The binder covered a mostly helical surface of the Hpt domain protein from Pirellula sp. SH-Sr6A, where nonpolar side chains lay between an acidic edge and a stretch rich in glycine and alanine.

Target sequence: MLMNKKLHSPLAFDPDFTPVLIEFVSNLRLRDAAIREALRSKDLPSLRRIAHQLKGAFGAYGFPALTNLAADVERLIDSGEGLRDIAIASDRLLDAMSLVSAEPETL

Starting minibinder, 76 residues: DFIKLIIKFASLLDNSGDKEEVEKLAEKIIEQIKDSDDEDFKNRGKKIMKFVFKMMRNFGFDQSKYKDRFEKIFSQ

Here is the predicted structure of the unmutated complex.
Amino acid sequence: MLMNKKLHSPLAFDPDFTPVLIEFVSNLRLRDAAIREALRSKDLPSLRRIAHQLKGAFGAYGFPALTNLAADVERLIDSGEGLRDIAIASDRLLDAMSLVSAEPETL
Amino acid sequence: DFIKLIIKFASLLDNSGDKEEVEKLAEKIIEQIKDSDDEDFKNRGKKIMKFVFKMMRNFGFDQSKYKDRFEKIFSQ
């Protein structure tokens, strides 16, 4: 796999959704920062809330791999898992978020 | 400014906005589609409303009453 492979949404092929998809993707950096801050401050309630919101949003915007990664973070917090495992799952989510693109997939 | 309304709706949900405001925006989107005389706009509105209902469902809102009302707009 190439290191620069982006994650795409089927919505990107529909011009009616292009503006809303672009706005969502452009704001993911704010969510990235909020996750990192919650981890640094050990604020699990905030981290859980952000993961829950991202689970809903990624599902609606057509990024199922990220839906699953966000759901994992939420599940680990709800199960009472240790901060180490929650941080590992959060880092996987953050890594995938950095690959999200509003552009249609091309080869 | 229909696109701005959709973006505002989506942004409000994405940021845990007030439930009452989310529902008011959903109502406003439905009314703008219903009130339009532009048939191409109304047909595009069907796709937009599928997205709106999916967002509402994913964030735990009961979209069923809005969905039924919206479907009736196009069944006449």
């Amino acid at each position: 796999m190439l290191m620069n492979k982006k994650l795409h949404s089927p919505l990107a092929f529909d011009p009616d959704f292009t503006p809303v998809l672009i706005e969502f993707v452009s704001n993911l950096r704010l969510r990235d920062a909020a996750i990192r801050e919650a981890l640094r401050s050990k604020d699990l309630p905030s981290l859980r809330r952000i993961a829950h919101q991202l689970k809903g949003a990624f599902g609606a915007y057509g990024f199922p791999a990220l839906t699953n990664l966000a759901a994992d973070v939420e599940r680990l917090i709800d199960s009472g898992e240790g901060l180490r495992d929650i941080a590992i799952a959060s880092d996987r989510l953050l890594d995938a978020m950095s690959l999200v693109s509003a552009e249609p997939e091309t080869l | 400014d229909f696109i701005k309304l959709i973006i505002k709706f989506a942004s409000l949900l994405d940021n845990s906005g007030d439930k009452e405001e989310v529902e008011k925006l959903a109502e406003k989107i439905i009314e703008q589609i219903k009130d339009s005389d532009d048939e191409d706009f109304k047909n595009r509105g069907k796709k937009i409303m599928k997205f709106v209902f999916k967002m509402m469902r994913n964030f735990g809102f009961d979209q069923s009453k809005y969905k039924d009302r919206f479907e009736k707009i196009f069944s006449q």

Binder helix 1 lay against target Pro19, Val20 and Glu23 and reached Arg31 and Tyr61. Helix 3 ran from the target's Asp14 and Asp16, across Phe17, to its Gln53–Tyr61 stretch. All structures and outcomes here were predicted, and binding was never measured. Each candidate was made by editing the best design so far and was compared with it.

## Candidate 1

Asn58Lys, in helix 3, was computed to be unfavorable. The asparagine had hydrogen-bonded to the backbone of target Gly56. Lysine lay against target Gly56 and Ala60 without that bond, suggesting that a short amide suited this exposed backbone better than a long, charged chain.

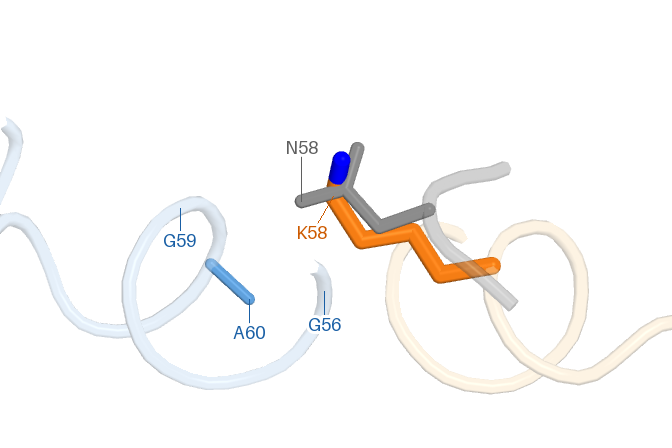
Binder Asn58Lys is shown with the old side chain in gray, the new one in orange, and target Gly56, Gly59 and Ala60 in blue. Here and below, any dashes link polar atoms that lie close in one sampled model; the description keeps to bonds found in a majority of the models.

## Candidate 2

Ala10Ile in helix 1 and Phe51Val in helix 3 were together computed to be unfavorable. Binder Ala10 had only grazed the target, whereas Phe51 had nestled among target Leu11, Phe17, Val20, Ala60 and Tyr61. The variant could not be placed reliably, perhaps because valine was too small to span that patch.

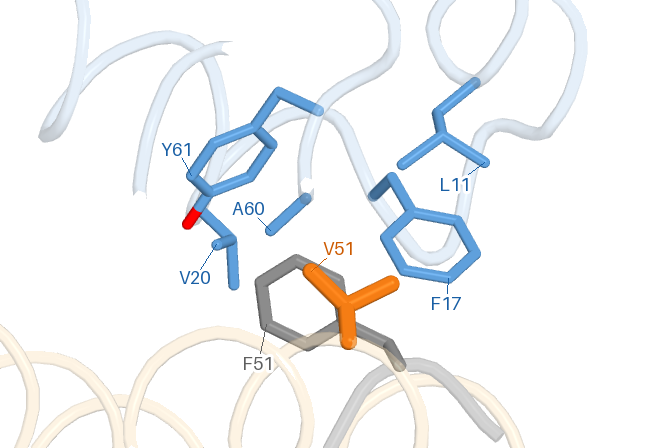
Binder Phe51Val is shown with target Leu11, Phe17, Val20, Ala60 and Tyr61.

## Candidate 3

Pairing Ala10Lys with Lys47Val, in helix 3, was computed to be strongly unfavorable. Binder Lys47 had formed salt bridges with target Asp14 and Asp16, which valine cannot make, and the new lysine would bring a charge near target Val20 and Tyr61. Either could have hurt, but no dependable complex emerged to distinguish them.

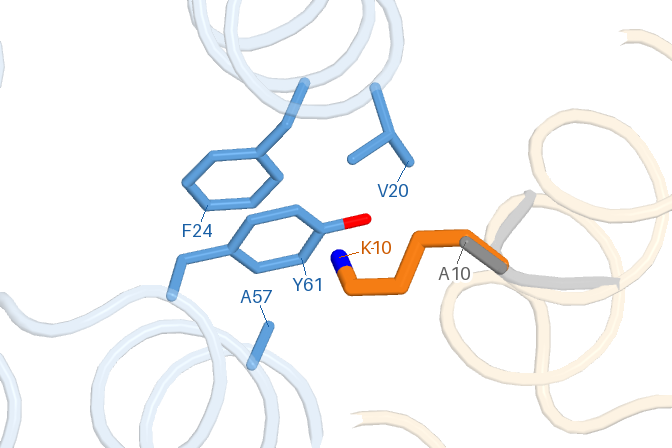
Binder Ala10Lys is overlaid on the earlier design's pose, near target Val20, Phe24, Ala57 and Tyr61.

## Candidate 4

Ser16Gly, in the loop after helix 1, was computed to be favorable and was carried forward. Serine had hydrogen-bonded to target Gln53, which glycine only brushed, so the contacts did not explain the gain. Glycine may have let the loop turn more easily.

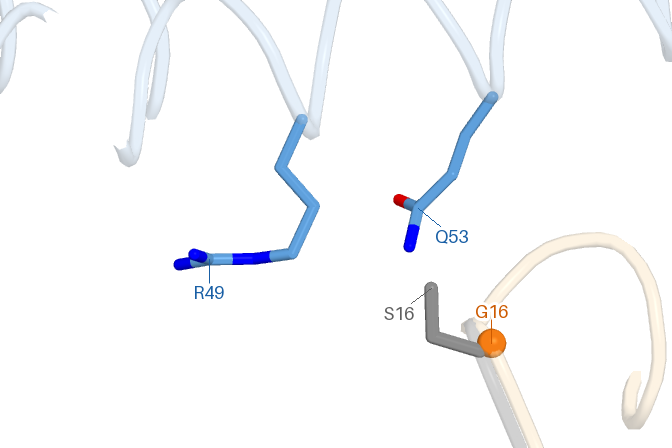
Binder Ser16Gly appears beside target Arg49 and Gln53.

## Candidate 5

For Lys47Tyr with Met55Trp, both in helix 3, the computed effect was strongly unfavorable. The binder's placement became uncertain. Tyrosine removed the charge facing target Asp14 and Asp16, and tryptophan may have been too bulky where methionine had rested on target Ala60 and Tyr61.

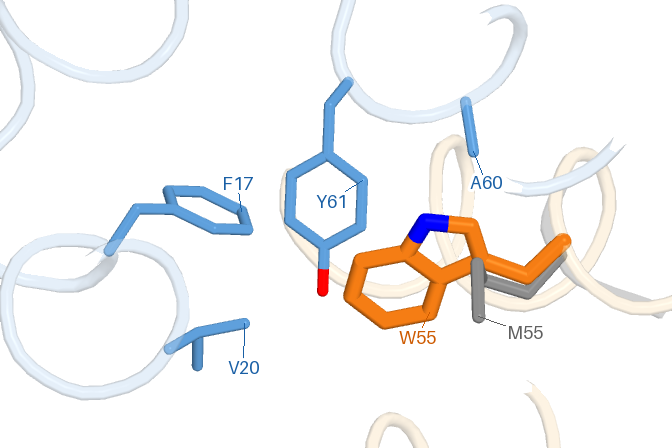
Binder Met55Trp is shown with target Phe17, Val20, Ala60 and Tyr61.

## Candidate 6

The helix 3 edits Ile48Asn and Asn58Thr were computed to be highly unfavorable. No reliable arrangement was found. The first put a polar group where isoleucine had covered target Phe17, and the second removed the amide bonded to target Gly56; either loss could have contributed.

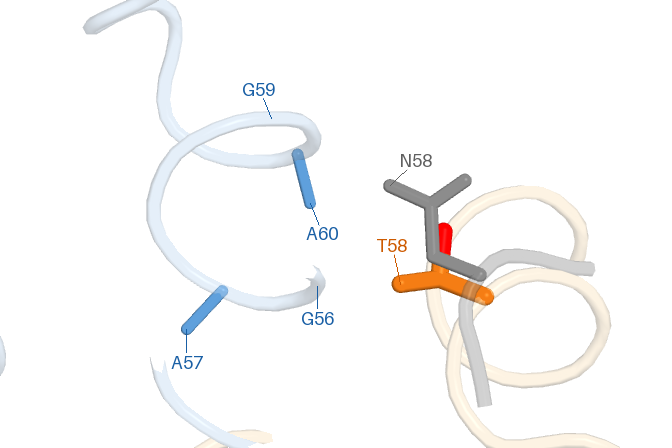
Binder Asn58Thr appears with target Gly56, Ala57, Gly59 and Ala60.

## Candidate 7

Lys47Glu combined with Phe51Gln was computed to be strongly unfavorable. The new contacts could not be established. Glutamate would probably be repelled by target Asp14 and Asp16, while glutamine would offer a polar group to the nonpolar patch around target Phe17.

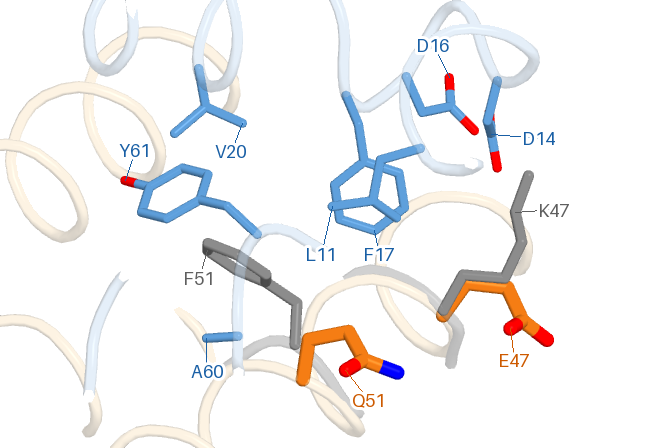
Binder Phe51Gln and Lys47Glu are overlaid on the earlier design's pose, with target Leu11, Asp14, Asp16, Phe17, Val20, Ala60 and Tyr61.

## Candidate 8

Ala10Ile with Met55Leu was computed to be about neutral and was not retained. Isoleucine sat more fully against target Val20, and leucine kept methionine's contacts with target Ala60 and Tyr61. Losses elsewhere may have offset any gain, including the hydrogen bond from binder Asp14 to target Tyr61 and the salt bridge from binder Arg44 to target Asp16. The tolerance of Ala10Ile here pointed to Phe51Val as the likelier problem in candidate 2.

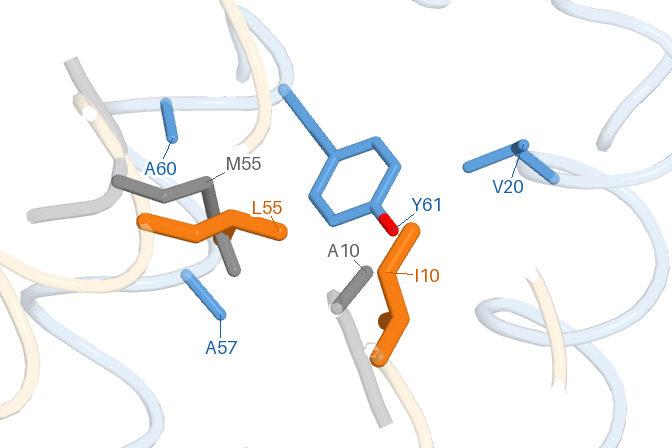
Binder Met55Leu and Ala10Ile are shown with target Val20, Ala57, Ala60 and Tyr61.

## Candidate 9

Asn15Ile in helix 1, together with Phe51Met, gave a strongly unfavorable computed result. The complex was too uncertain to interpret. Isoleucine could not reproduce asparagine's hydrogen bond to target Arg31, and flexible methionine may have filled the nonpolar patch less well than a ring.

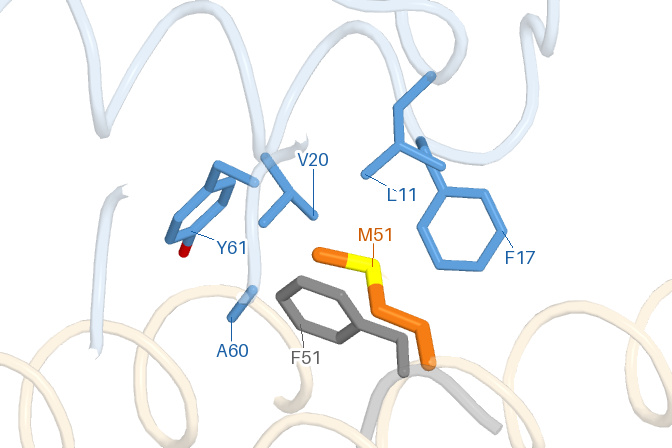
Binder Phe51Met appears among target Leu11, Phe17, Val20, Ala60 and Tyr61.

## Candidate 10

The neighboring edits Asn58Lys and Phe59Thr were computed to be strongly unfavorable. Lysine again lacked the bond to target Gly56. Binder Phe59 had covered target Gln53, Gly56 and Ala57, whereas threonine made no lasting contact. Since Asn58Lys alone had cost less, losing the ring probably added to the penalty.

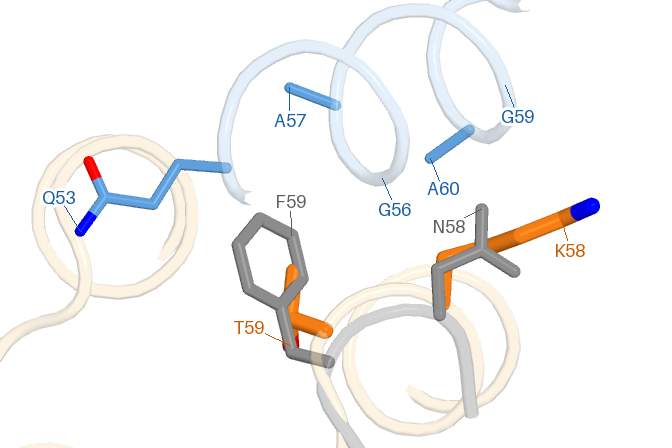
Binder Asn58Lys and Phe59Thr are shown with target Gln53, Gly56, Ala57, Gly59 and Ala60.

## Candidate 11

With Ile6Asp in helix 1 and Phe51Tyr, the computed outcome was highly unfavorable. The binder had no well-defined position. Aspartate introduced a charge where isoleucine had skimmed target Val20, and tyrosine added a hydroxyl in a largely nonpolar site. Burying either group could have been costly.

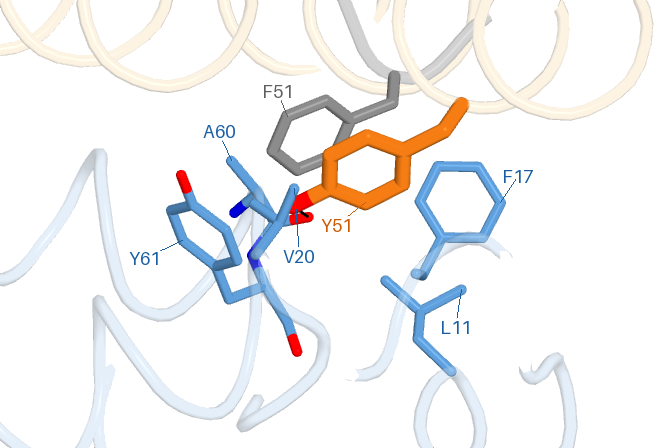
Binder Phe51Tyr is drawn with target Leu11, Phe17, Val20, Ala60 and Tyr61.

## Candidate 12

Ile3Phe and Ile7Leu, both in helix 1, were computed to be unfavorable. Phenylalanine still met target Pro19, but leucine lost that residue while keeping target Val20 and Glu23. Binder Phe51 also lost contact with target Val20 and Ala60, suggesting that reshaping one helix disturbed the seating of the other.

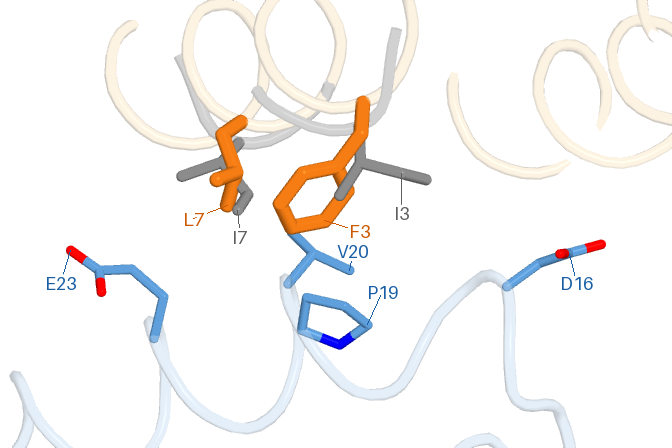
Binder Ile7Leu and Ile3Phe appear with target Asp16, Pro19, Val20 and Glu23.

## Candidate 13

Lys54Glu plus Phe59Tyr, in helix 3, had an unfavorable computed effect. Lysine had bonded to the backbone of target Gly59 and touched Ala60, while glutamate held no persistent contact. Tyrosine gained a hydrogen bond to the backbone of target Gln53 but left Gly56 and Ala57, and the new bond apparently did not compensate.

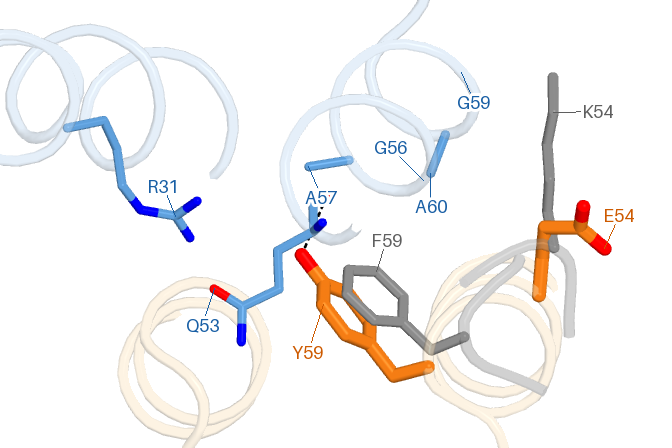
Binder Phe59Tyr and Lys54Glu are shown with target Arg31, Gln53, Gly56, Ala57, Gly59 and Ala60.

## Candidate 14

Together, Lys47Arg and Phe59Tyr were computed to be strongly unfavorable. Arginine kept the salt bridge to target Asp14 but lost Asp16 and Phe17, and tyrosine touched only target Gln53. Positive charge alone may therefore have been insufficient at binder position 47, although neither edit was tested separately.

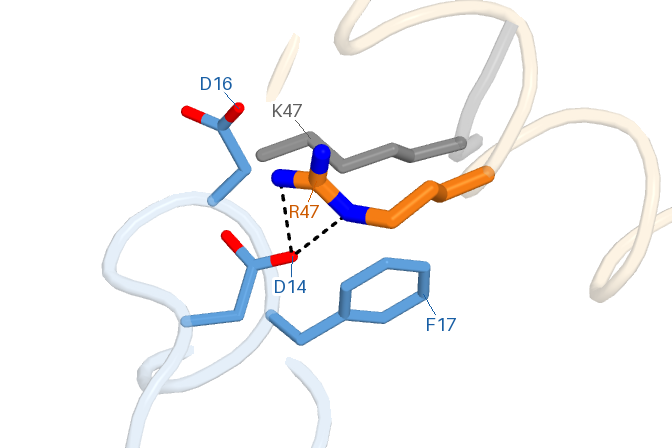
Binder Lys47Arg is drawn beside target Asp14, Asp16 and Phe17.

## Candidate 15

Ile3Met with Phe59His was computed to be favorable, and both edits were carried forward. Methionine preserved the contact with target Pro19. Histidine, unlike tyrosine, stayed over target Gly56 and Ala57, where a compact ring may fit well. Binder Lys47 made fuller contact with target Asp14 and Asp16, although binder Arg44 lost its salt bridge. The gain could not be assigned to either edit.

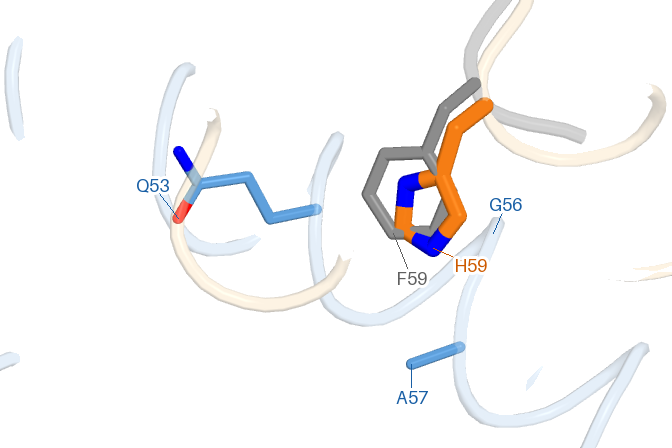
Binder Phe59His appears with target Gln53, Gly56 and Ala57.

## Candidate 16

For Phe51Trp with Met55Leu, the computed result was favorable, and both were kept. Tryptophan retained contact with target Leu11, Phe17, Val20 and Tyr61 and added a hydrogen bond to the backbone of Ala60, presumably through its ring NH. Leucine touched target Ala60 but not Tyr61, and binder Asn58 lost its bond to target Gly56. The shorter leucine may have made room for the larger ring, but their contributions were not separated.

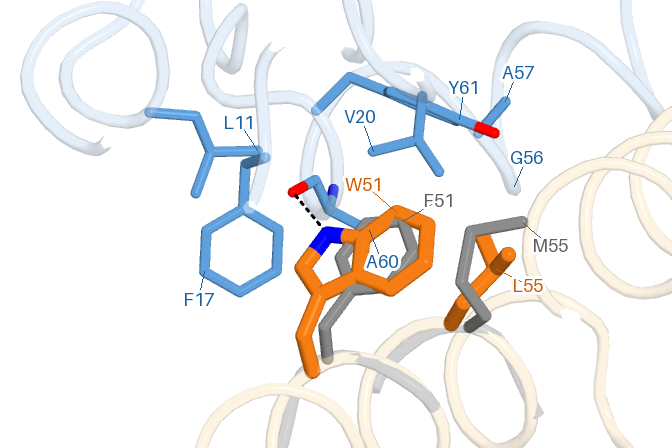
Binder Phe51Trp and Met55Leu are shown with target Leu11, Phe17, Val20, Gly56, Ala57, Ala60 and Tyr61.

## Candidate 17

Asp14Glu, in binder helix 1, was computed to be unfavorable. Glutamate kept the hydrogen bonds to target Arg31 and Tyr61 and also reached Ala57, so the contacts did not account for the decline.

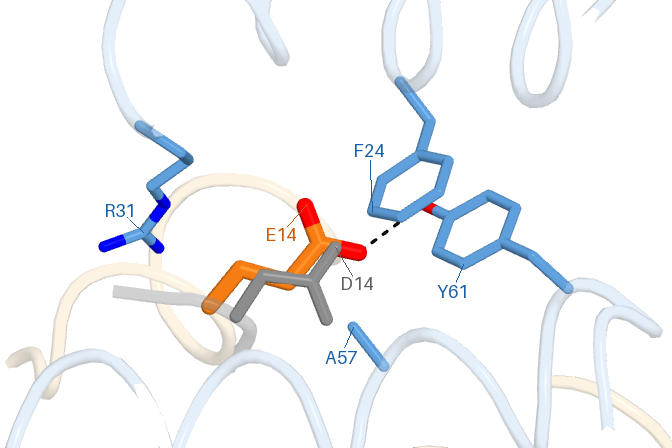
Binder Asp14Glu is drawn with target Phe24, Arg31, Ala57 and Tyr61.

## The resulting design

Candidate 16 was the best overall and was computed to be far more favorable than the start. It carried Ile3Met, Ser16Gly, Phe51Trp, Met55Leu and Phe59His, and its interface was predicted with confidence.

Final sequence: DFMKLIIKFASLLDNGGDKEEVEKLAEKIIEQIKDSDDEDFKNRGKKIMKWVFKLMRNHGFDQSKYKDRFEKIFSQ

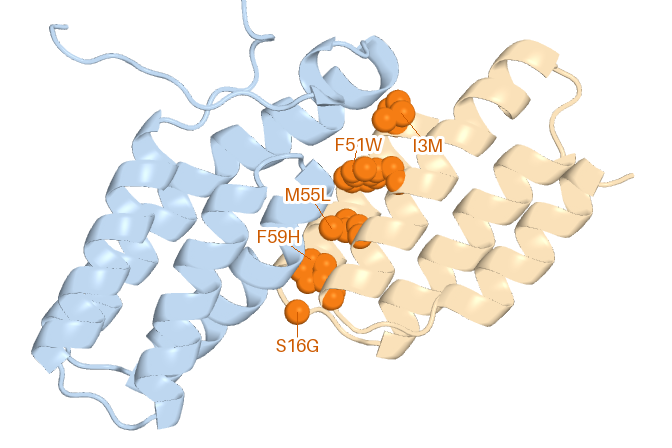
The whole final complex is shown with the target in pale blue, the binder in pale orange and the side chains that differ from the start as orange spheres.

The predictions favored a large aromatic side chain at binder position 51 against target Leu11, Phe17, Val20 and Tyr61, with tryptophan doing best alongside leucine at 55. On either side, they favored lysine at 47 for target Asp14 and Asp16, and histidine or phenylalanine at 59 over target Gly56 and Ala57. Supporting binder positions held isoleucine at 6, 7 and 48 for nonpolar contact, short polar residues at 14, 15 and 58, and basic residues at 44 and 54. Glycine at loop position 16 was the only edit computed to be favorable on its own.

The predictions disfavored lengthening binder Asp14 or placing lysine at 58. They also went against designs that replaced Lys47, put valine, methionine, glutamine or tyrosine at 51, put threonine or tyrosine at 59, or introduced polar groups at 6, 10 or 48, although those cautions all rested on paired edits.